The target is a MerR family transcriptional regulator from a Bacillota bacterium.

Target sequence: MRLKNCKRCGKLFTFQGYYVCQACQERDTIDFAKIWEYVQRHPRVSALELSRETGVDASVVLRFQREGRLTAVEKKEETE

Starting binder: GNSSRKAFRIYRDLKKADPEAARSFLKALAAAGLGKHLNPDEDLTPEELDELERAVRSSNFSESIKRRILRVIRRARREQ

Predicted starting complex, target first:
Amino acid sequence: MRLKNCKRCGKLFTFQGYYVCQACQERDTIDFAKIWEYVQRHPRVSALELSRETGVDASVVLRFQREGRLTAVEKKEETE
Amino acid sequence: GNSSRKAFRIYRDLKKADPEAARSFLKALAAAGLGKHLNPDEDLTPEELDELERAVRSSNFSESIKRRILRVIRRARREQ
């Protein structure tokens, strides 16, 4: 039995193959739906635009990208 | 894959008809551990549809919400 800190809220929970606790899995699913609704209309958006337009926190968007869940979304942020 | 089995398509179709049912669907999806399958490109397997159905039936959603979601799940099974 392994305890881990939730990657979203930080609370200790029992790890069962997911890196966020059950409450945050629900939050993630809701946020994921908002993201994919936007992406359907704007298929080559940045993570910053996604966060701004959907209201999903940028850290959550970036985590989804690192987890490979947003392969259709541009990963790179332009730097100058 | 079959677009009727895609969780994201089910979500979008529910949202057009009944936004409350769509939100409840996301909660049920998360409760079944299937939130990661909300990806537009992934189908739900028959086993995953079974898990989703169990989550809906065990929920505290209203009877009308349960019936709406269960109808969509049954449609997805028939179109496999």

Every structure here is predicted, and every verdict on binding is computed from those structures rather than measured.

## Mutant 1

Is there any binding benefit from F8→I, L14→D and L38→I? In the binder's helix 1, F8 rests against target W36, E37 and Q40, while L14 has no steady partner. L38, in helix 3, meets target F32 and A33.

Result: None. The set is a large predicted liability. No reliable binding arrangement emerges, perhaps because two hydrophobic contacts are reshaped at once.

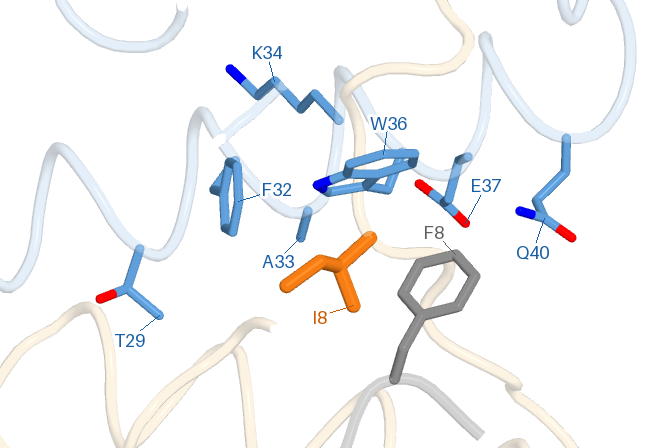
F8→I overlaid on the earlier pose near target W36, E37 and Q40, with the old side chain gray, the new orange and target residues blue. Dashes in these pictures mark polar contacts in a single prediction; only those that persist from model to model count as bonds in the text.

## Mutant 2

Do F8→H, G33→S and N39→Q hurt binding? Binder F8 lies against target W36, E37 and Q40. Loop residue G33 grazes target Y18 and Q25, and helix 3's N39 grazes target F32, W36 and R69.

Result: Yes, predicted binding suffers badly. The binder's placement becomes uncertain. Both mutants so far lose F8, hinting that its phenyl ring matters, though neither isolates it.

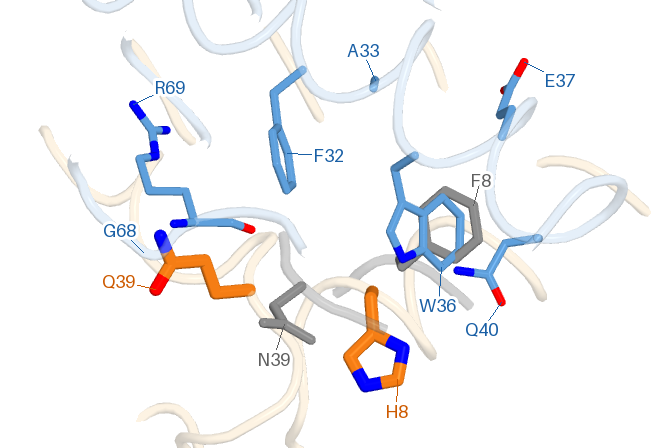
N39→Q and F8→H, with target F32, W36, E37 and Q40.

## Mutant 3

What happens when the binder carries R12→Y, K27→D and A30→F? R12, in helix 1, brushes target Q40, while K27 and A30, in helix 2, sit against target E26.

Result: Binding is predicted to deteriorate sharply. There is no dependable pose. Aspartate may repel target E26, and phenylalanine may crowd it.

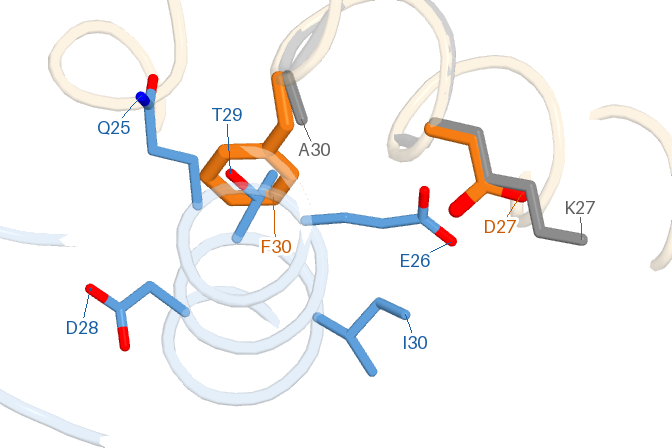
A30→F and K27→D overlaid on the earlier pose, near target Q25, E26 and T29.

## Mutant 4

Does binding gain anything from R12→L, N39→S and E48→Q? Binder R12 only skims target Q40, as N39 does target F32, W36 and R69. E48, in helix 4, makes no lasting contact.

Result: Yes, a predicted benefit, and this becomes the parent sequence. Binder L12 settles against target E37, which also gains a hydrogen bond from binder Y11. S39 grazes target W36, and Q48 remains unengaged. Closer packing along helix 1 may explain the gain, but the replacements cannot be credited separately.

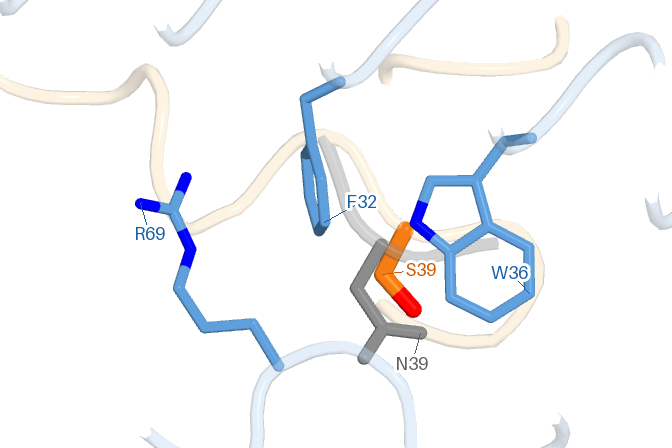
N39→S, with target F32, W36 and R69.

## Mutant 5

Does P40→E hurt binding? This binder loop proline leans on target W36 and Q40.

Result: No, it is predicted to help, and E40 joins the parent sequence. The glutamate itself holds no steady contact. Elsewhere, binder K27 reaches target I30, S39 reaches target F32, and the G35 backbone hydrogen-bonds to target R69, while binder Y11 loses its packing and hydrogen bond with target E37. Removing the rigid proline may let neighbouring helix 3 seat better.

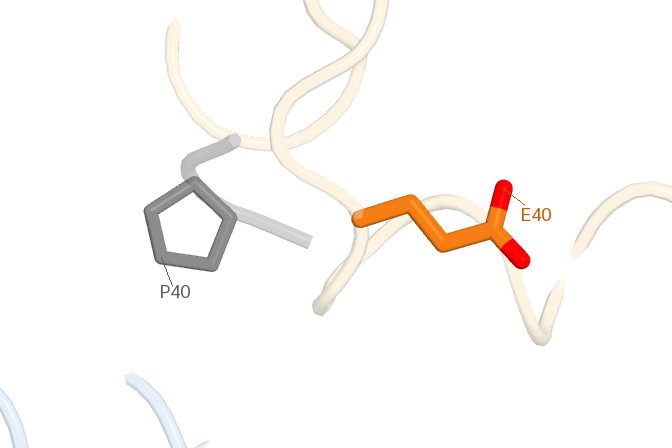
P40→E, with the old binder overlaid on the new pose and no target residue near enough to draw.

## Mutant 6

What becomes of binding with L26→T? From the binder's helix 2, L26 nestles against target T29, I30 and A33.

Result: Predicted binding falls steeply. The binder finds no convincing position, and here a single replacement is responsible. Threonine is probably too short and polar to cover this largely nonpolar patch.

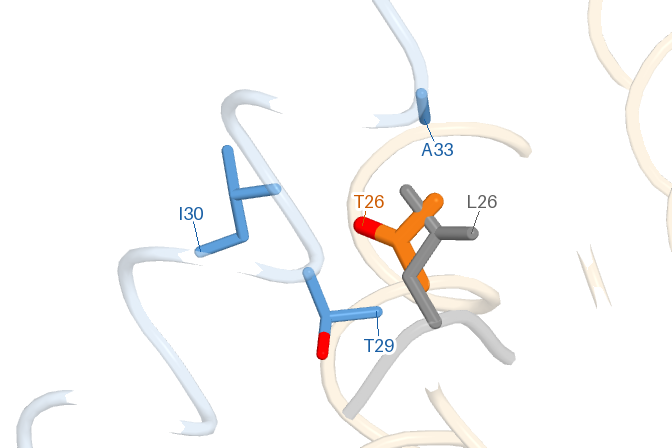
L26→T, with target T29, I30 and A33.

## Mutant 7

Is there a benefit from L12→H, A30→Y and S39→V? Binder L12 contacts target E37, A30 contacts target E26 and T29, and S39 contacts target F32 and W36.

Result: None. Together they are a severe predicted liability. The pose is unresolved, as it was with phenylalanine at binder position 30. A ring may not fit there, although the other replacements could contribute.

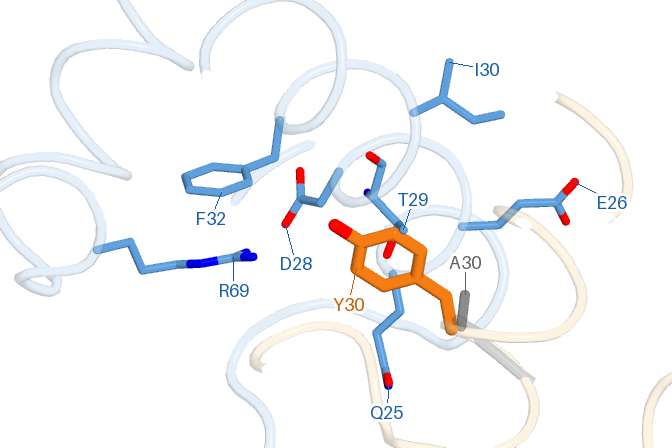
A30→Y overlaid on the earlier pose, near target Q25, E26 and T29.

## Mutant 8

Do L12→F, D13→A and S39→P harm binding? Binder L12 meets target E37, its neighbour D13 has no regular partner, and S39 meets target F32 and W36.

Result: Yes, modelled binding is far weaker. F12 touches target W36 and E37, P39 keeps serine's partners, and A13 stays unengaged. However, binder F8 loses target E37 and Q40, and Y11 trades target A33 for packing and a hydrogen bond with E37. The new ring may displace F8, or proline may strain helix 3.

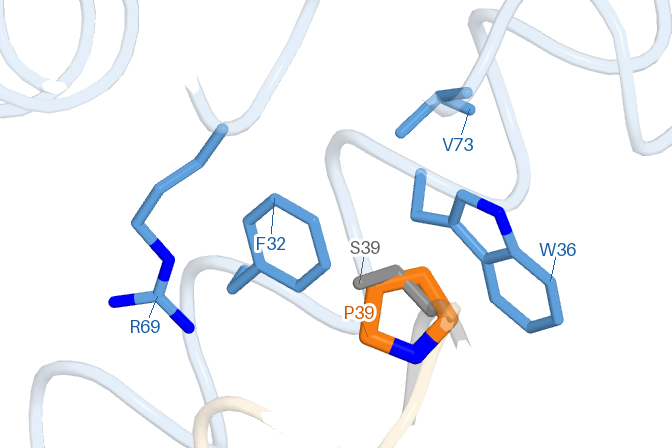
S39→P, with target F32, W36 and R69.

## Mutant 9

How does binding respond to A30→W, L38→V and S39→L? Binder A30 lies against target E26 and T29, L38 against target F32 and A33, and S39 against target F32 and W36.

Result: Binding is expected to deteriorate. The binder shifts, bringing W30 onto target C21, Q22 and Q25, and V38 onto target Q25. L39 meets target F32, F64 and R69, with a backbone hydrogen bond to the last. Binder F8 and L12 both leave target E37, so accommodating the larger side chains may cost helix 1 its seat.

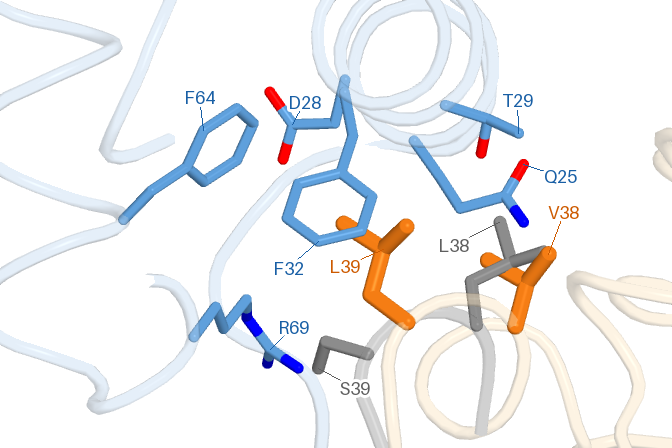
S39→L and L38→V near target Q25, F32, F64 and R69, with the old binder overlaid on the new pose.

## Mutant 10

Any benefit from K36→F, S39→E and N60→D? In the binder's helix 3, K36 brushes target R69 and S39 rests on target F32 and W36. Loop residue N60 has no stable contact.

Result: No predicted benefit and no real harm, so the parent sequence stays. F36 lies against target Y18 and R69, E39 keeps serine's partners and adds a salt bridge to target R69, and D60 remains free. The extra contacts bring no evident gain.

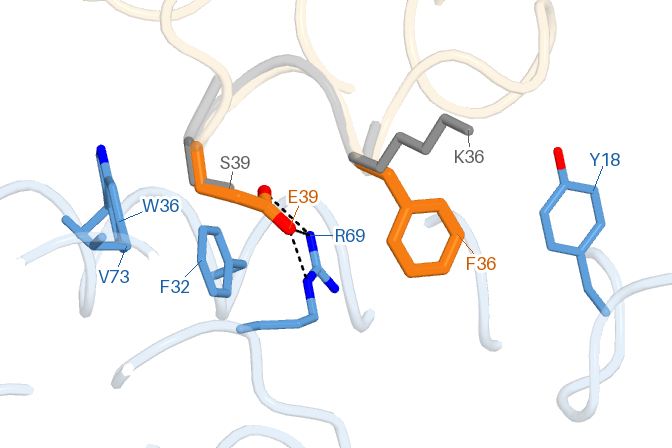
S39→E and K36→F, with target Y18, F32, W36 and R69.

## Mutant 11

Do Y11→H, R23→W and S39→E hurt binding? The binder's Y11, in helix 1, covers target A33. R23, in helix 2, touches target I30, and S39 touches target F32 and W36.

Result: Yes, predicted binding weakens. The binder docks differently, with H11 on target T29, W23 on target F32, F64 and R69, and E39 on target I30 and salt-bridged to target K34. Tryptophan may favor that aromatic patch at the expense of the earlier interface.

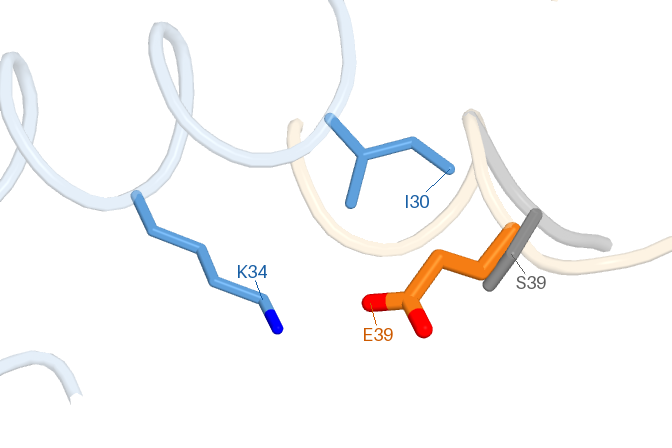
S39→E near target I30 and K34, with the old binder overlaid on the new pose.

## Mutant 12

What happens with F8→Y, L12→G and A30→T? Binder F8 contacts target W36, E37 and Q40, L12 shares target E37, and A30 faces target E26 and T29.

Result: Computed binding deteriorates greatly. No trustworthy pose remains. Glycine may loosen helix 1, while the added hydroxyl at position 8 or branching at 30 may crowd the interface.

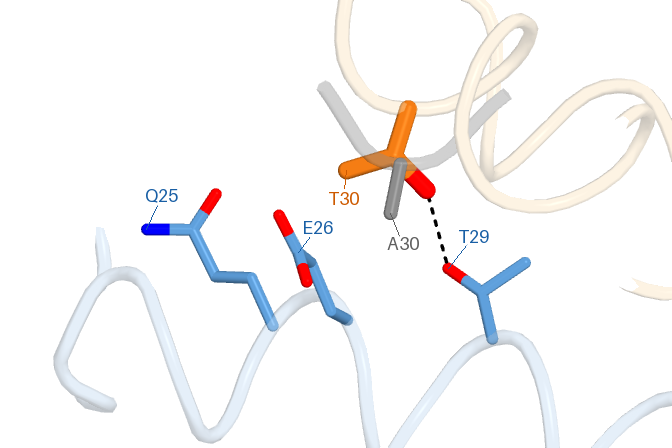
A30→T, with target Q25, E26 and T29.

## Mutant 13

Does binding benefit from R23→E, A31→V and K36→Q? In the binder's helix 2, R23 lies on target I30 and A31 has no steady partner. K36 skims target R69.

Result: Yes, a predicted benefit, and all three enter the parent sequence. E23 retains target I30, V31 brushes target Q22 and E26, Q36 still skims target R69, and binder A30 gains target Q25. Snugger helix 2 packing or less repulsion near target R69 could be responsible.

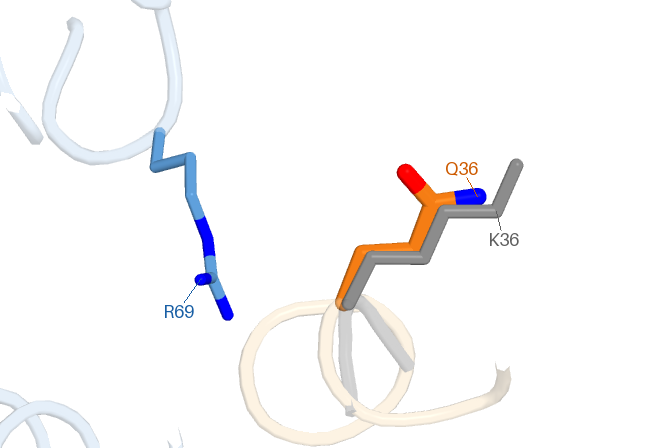
K36→Q, with target R69.

## Mutant 14

Is binding hurt by L12→F, E23→I and V31→A? Binder L12 sits on target E37 and E23 on target I30, while V31 lightly touches target Q22 and E26.

Result: Yes, modelled binding declines. F12 keeps target E37, but I23 loses target I30, A31 grazes only target Q22, and binder A30 leaves target Q25. This suggests a looser fit along helix 2.

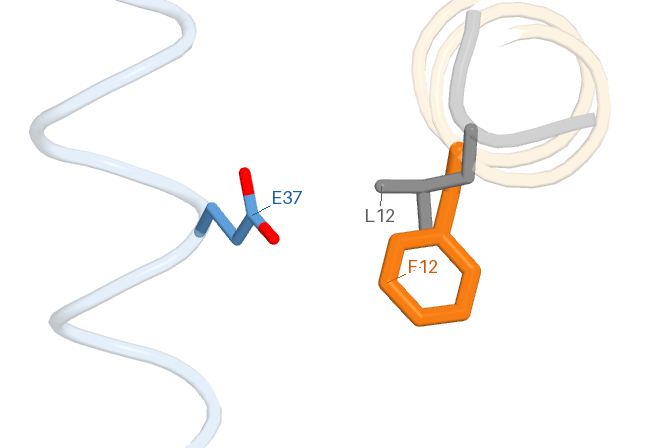
L12→F, with target E37.

## Mutant 15

What happens when the binder's helix 3 carries G35→Y, L38→I and S39→M? The G35 backbone hydrogen-bonds to target R69, L38 meets target F32 and A33, and S39 meets target F32 and W36.

Result: Binding is expected to worsen drastically. The binder cannot be placed with confidence. Added bulk and altered branching may keep this helix from approaching closely.

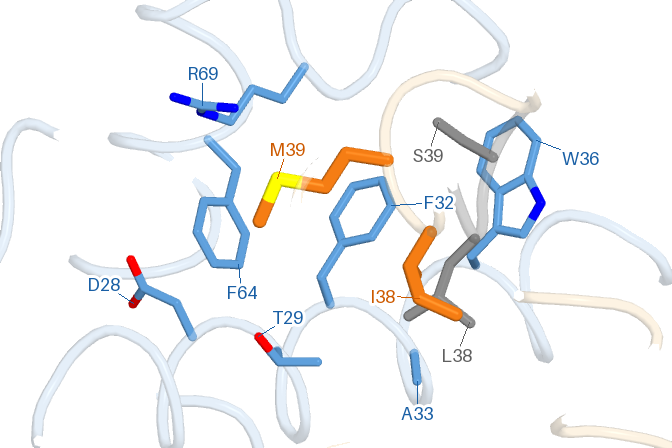
L38→I and S39→M, with target F32, A33, W36 and R69.

## Mutant 16

Is anything gained from L12→S, K15→Q and L38→F? In the binder's helix 1, L12 rests against target E37 and K15 forms a salt bridge with it. L38 contacts target F32 and A33.

Result: No, the combination is a large predicted liability. F38 adds target W36, binder Y11 gains target E37, and Q36 gains target Y18. Yet binder S12 and F8 lose target E37, and Q15 only grazes it. Losing the salt bridge and nearby packing plausibly outweighs the additions.

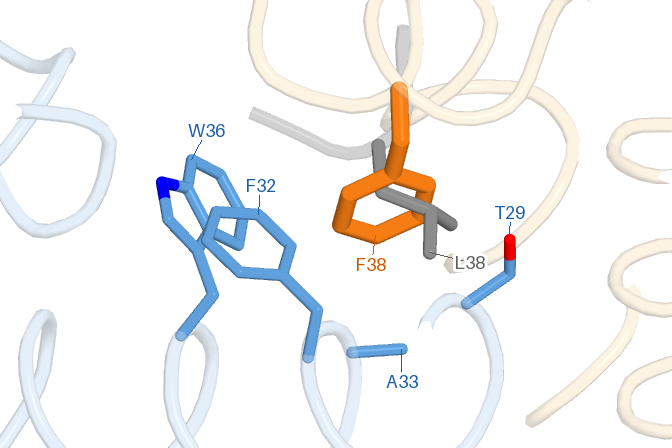
L38→F, with target F32, A33 and W36.

## What the target wants

The best design is mutant 13, predicted to bind far better than the start. It carries R12→L, R23→E, A31→V, K36→Q, N39→S, P40→E and E48→Q.

Final binder: GNSSRKAFRIYLDLKKADPEAAESFLKALAVAGLGQHLSEDEDLTPEQLDELERAVRSSNFSESIKRRILRVIRRARREQ

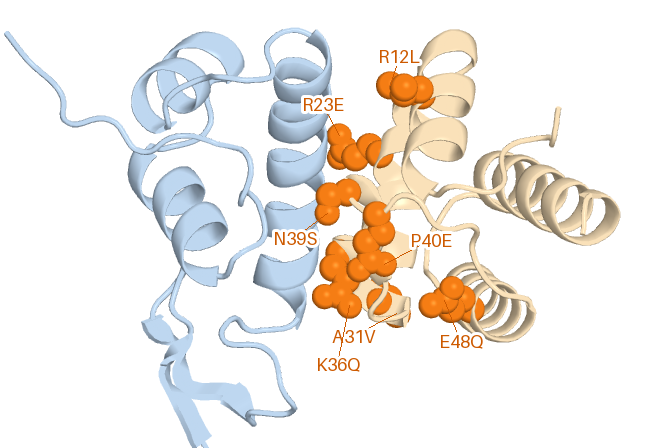
The final complex, with the target pale blue, the binder pale orange and side chains that differ from the start as orange spheres.

The predictions favor a hydrophobic binder face along the target helix: L26 on target T29, I30 and A33, L38 on target F32 and A33, Y11 on target A33, and F8 on target W36, E37 and Q40. Beside these, they favor leucine at binder position 12 and a positive K15, both meeting target E37. Binder E23 and K27 lay long side chains against target I30.

Small binder residues appear to suit the close approaches: A30 near target Q25 and E26, G35 with its backbone bonded to target R69, and S39 near target F32 and W36. In the following loop, glutamate is favored over proline at position 40.

The predictions discourage a short polar residue at binder position 26, bulk at 30, and replacing F8 or L38. Only positions 26 and 40 are tested alone, so the other preferences are inferred from contacts and combined replacements.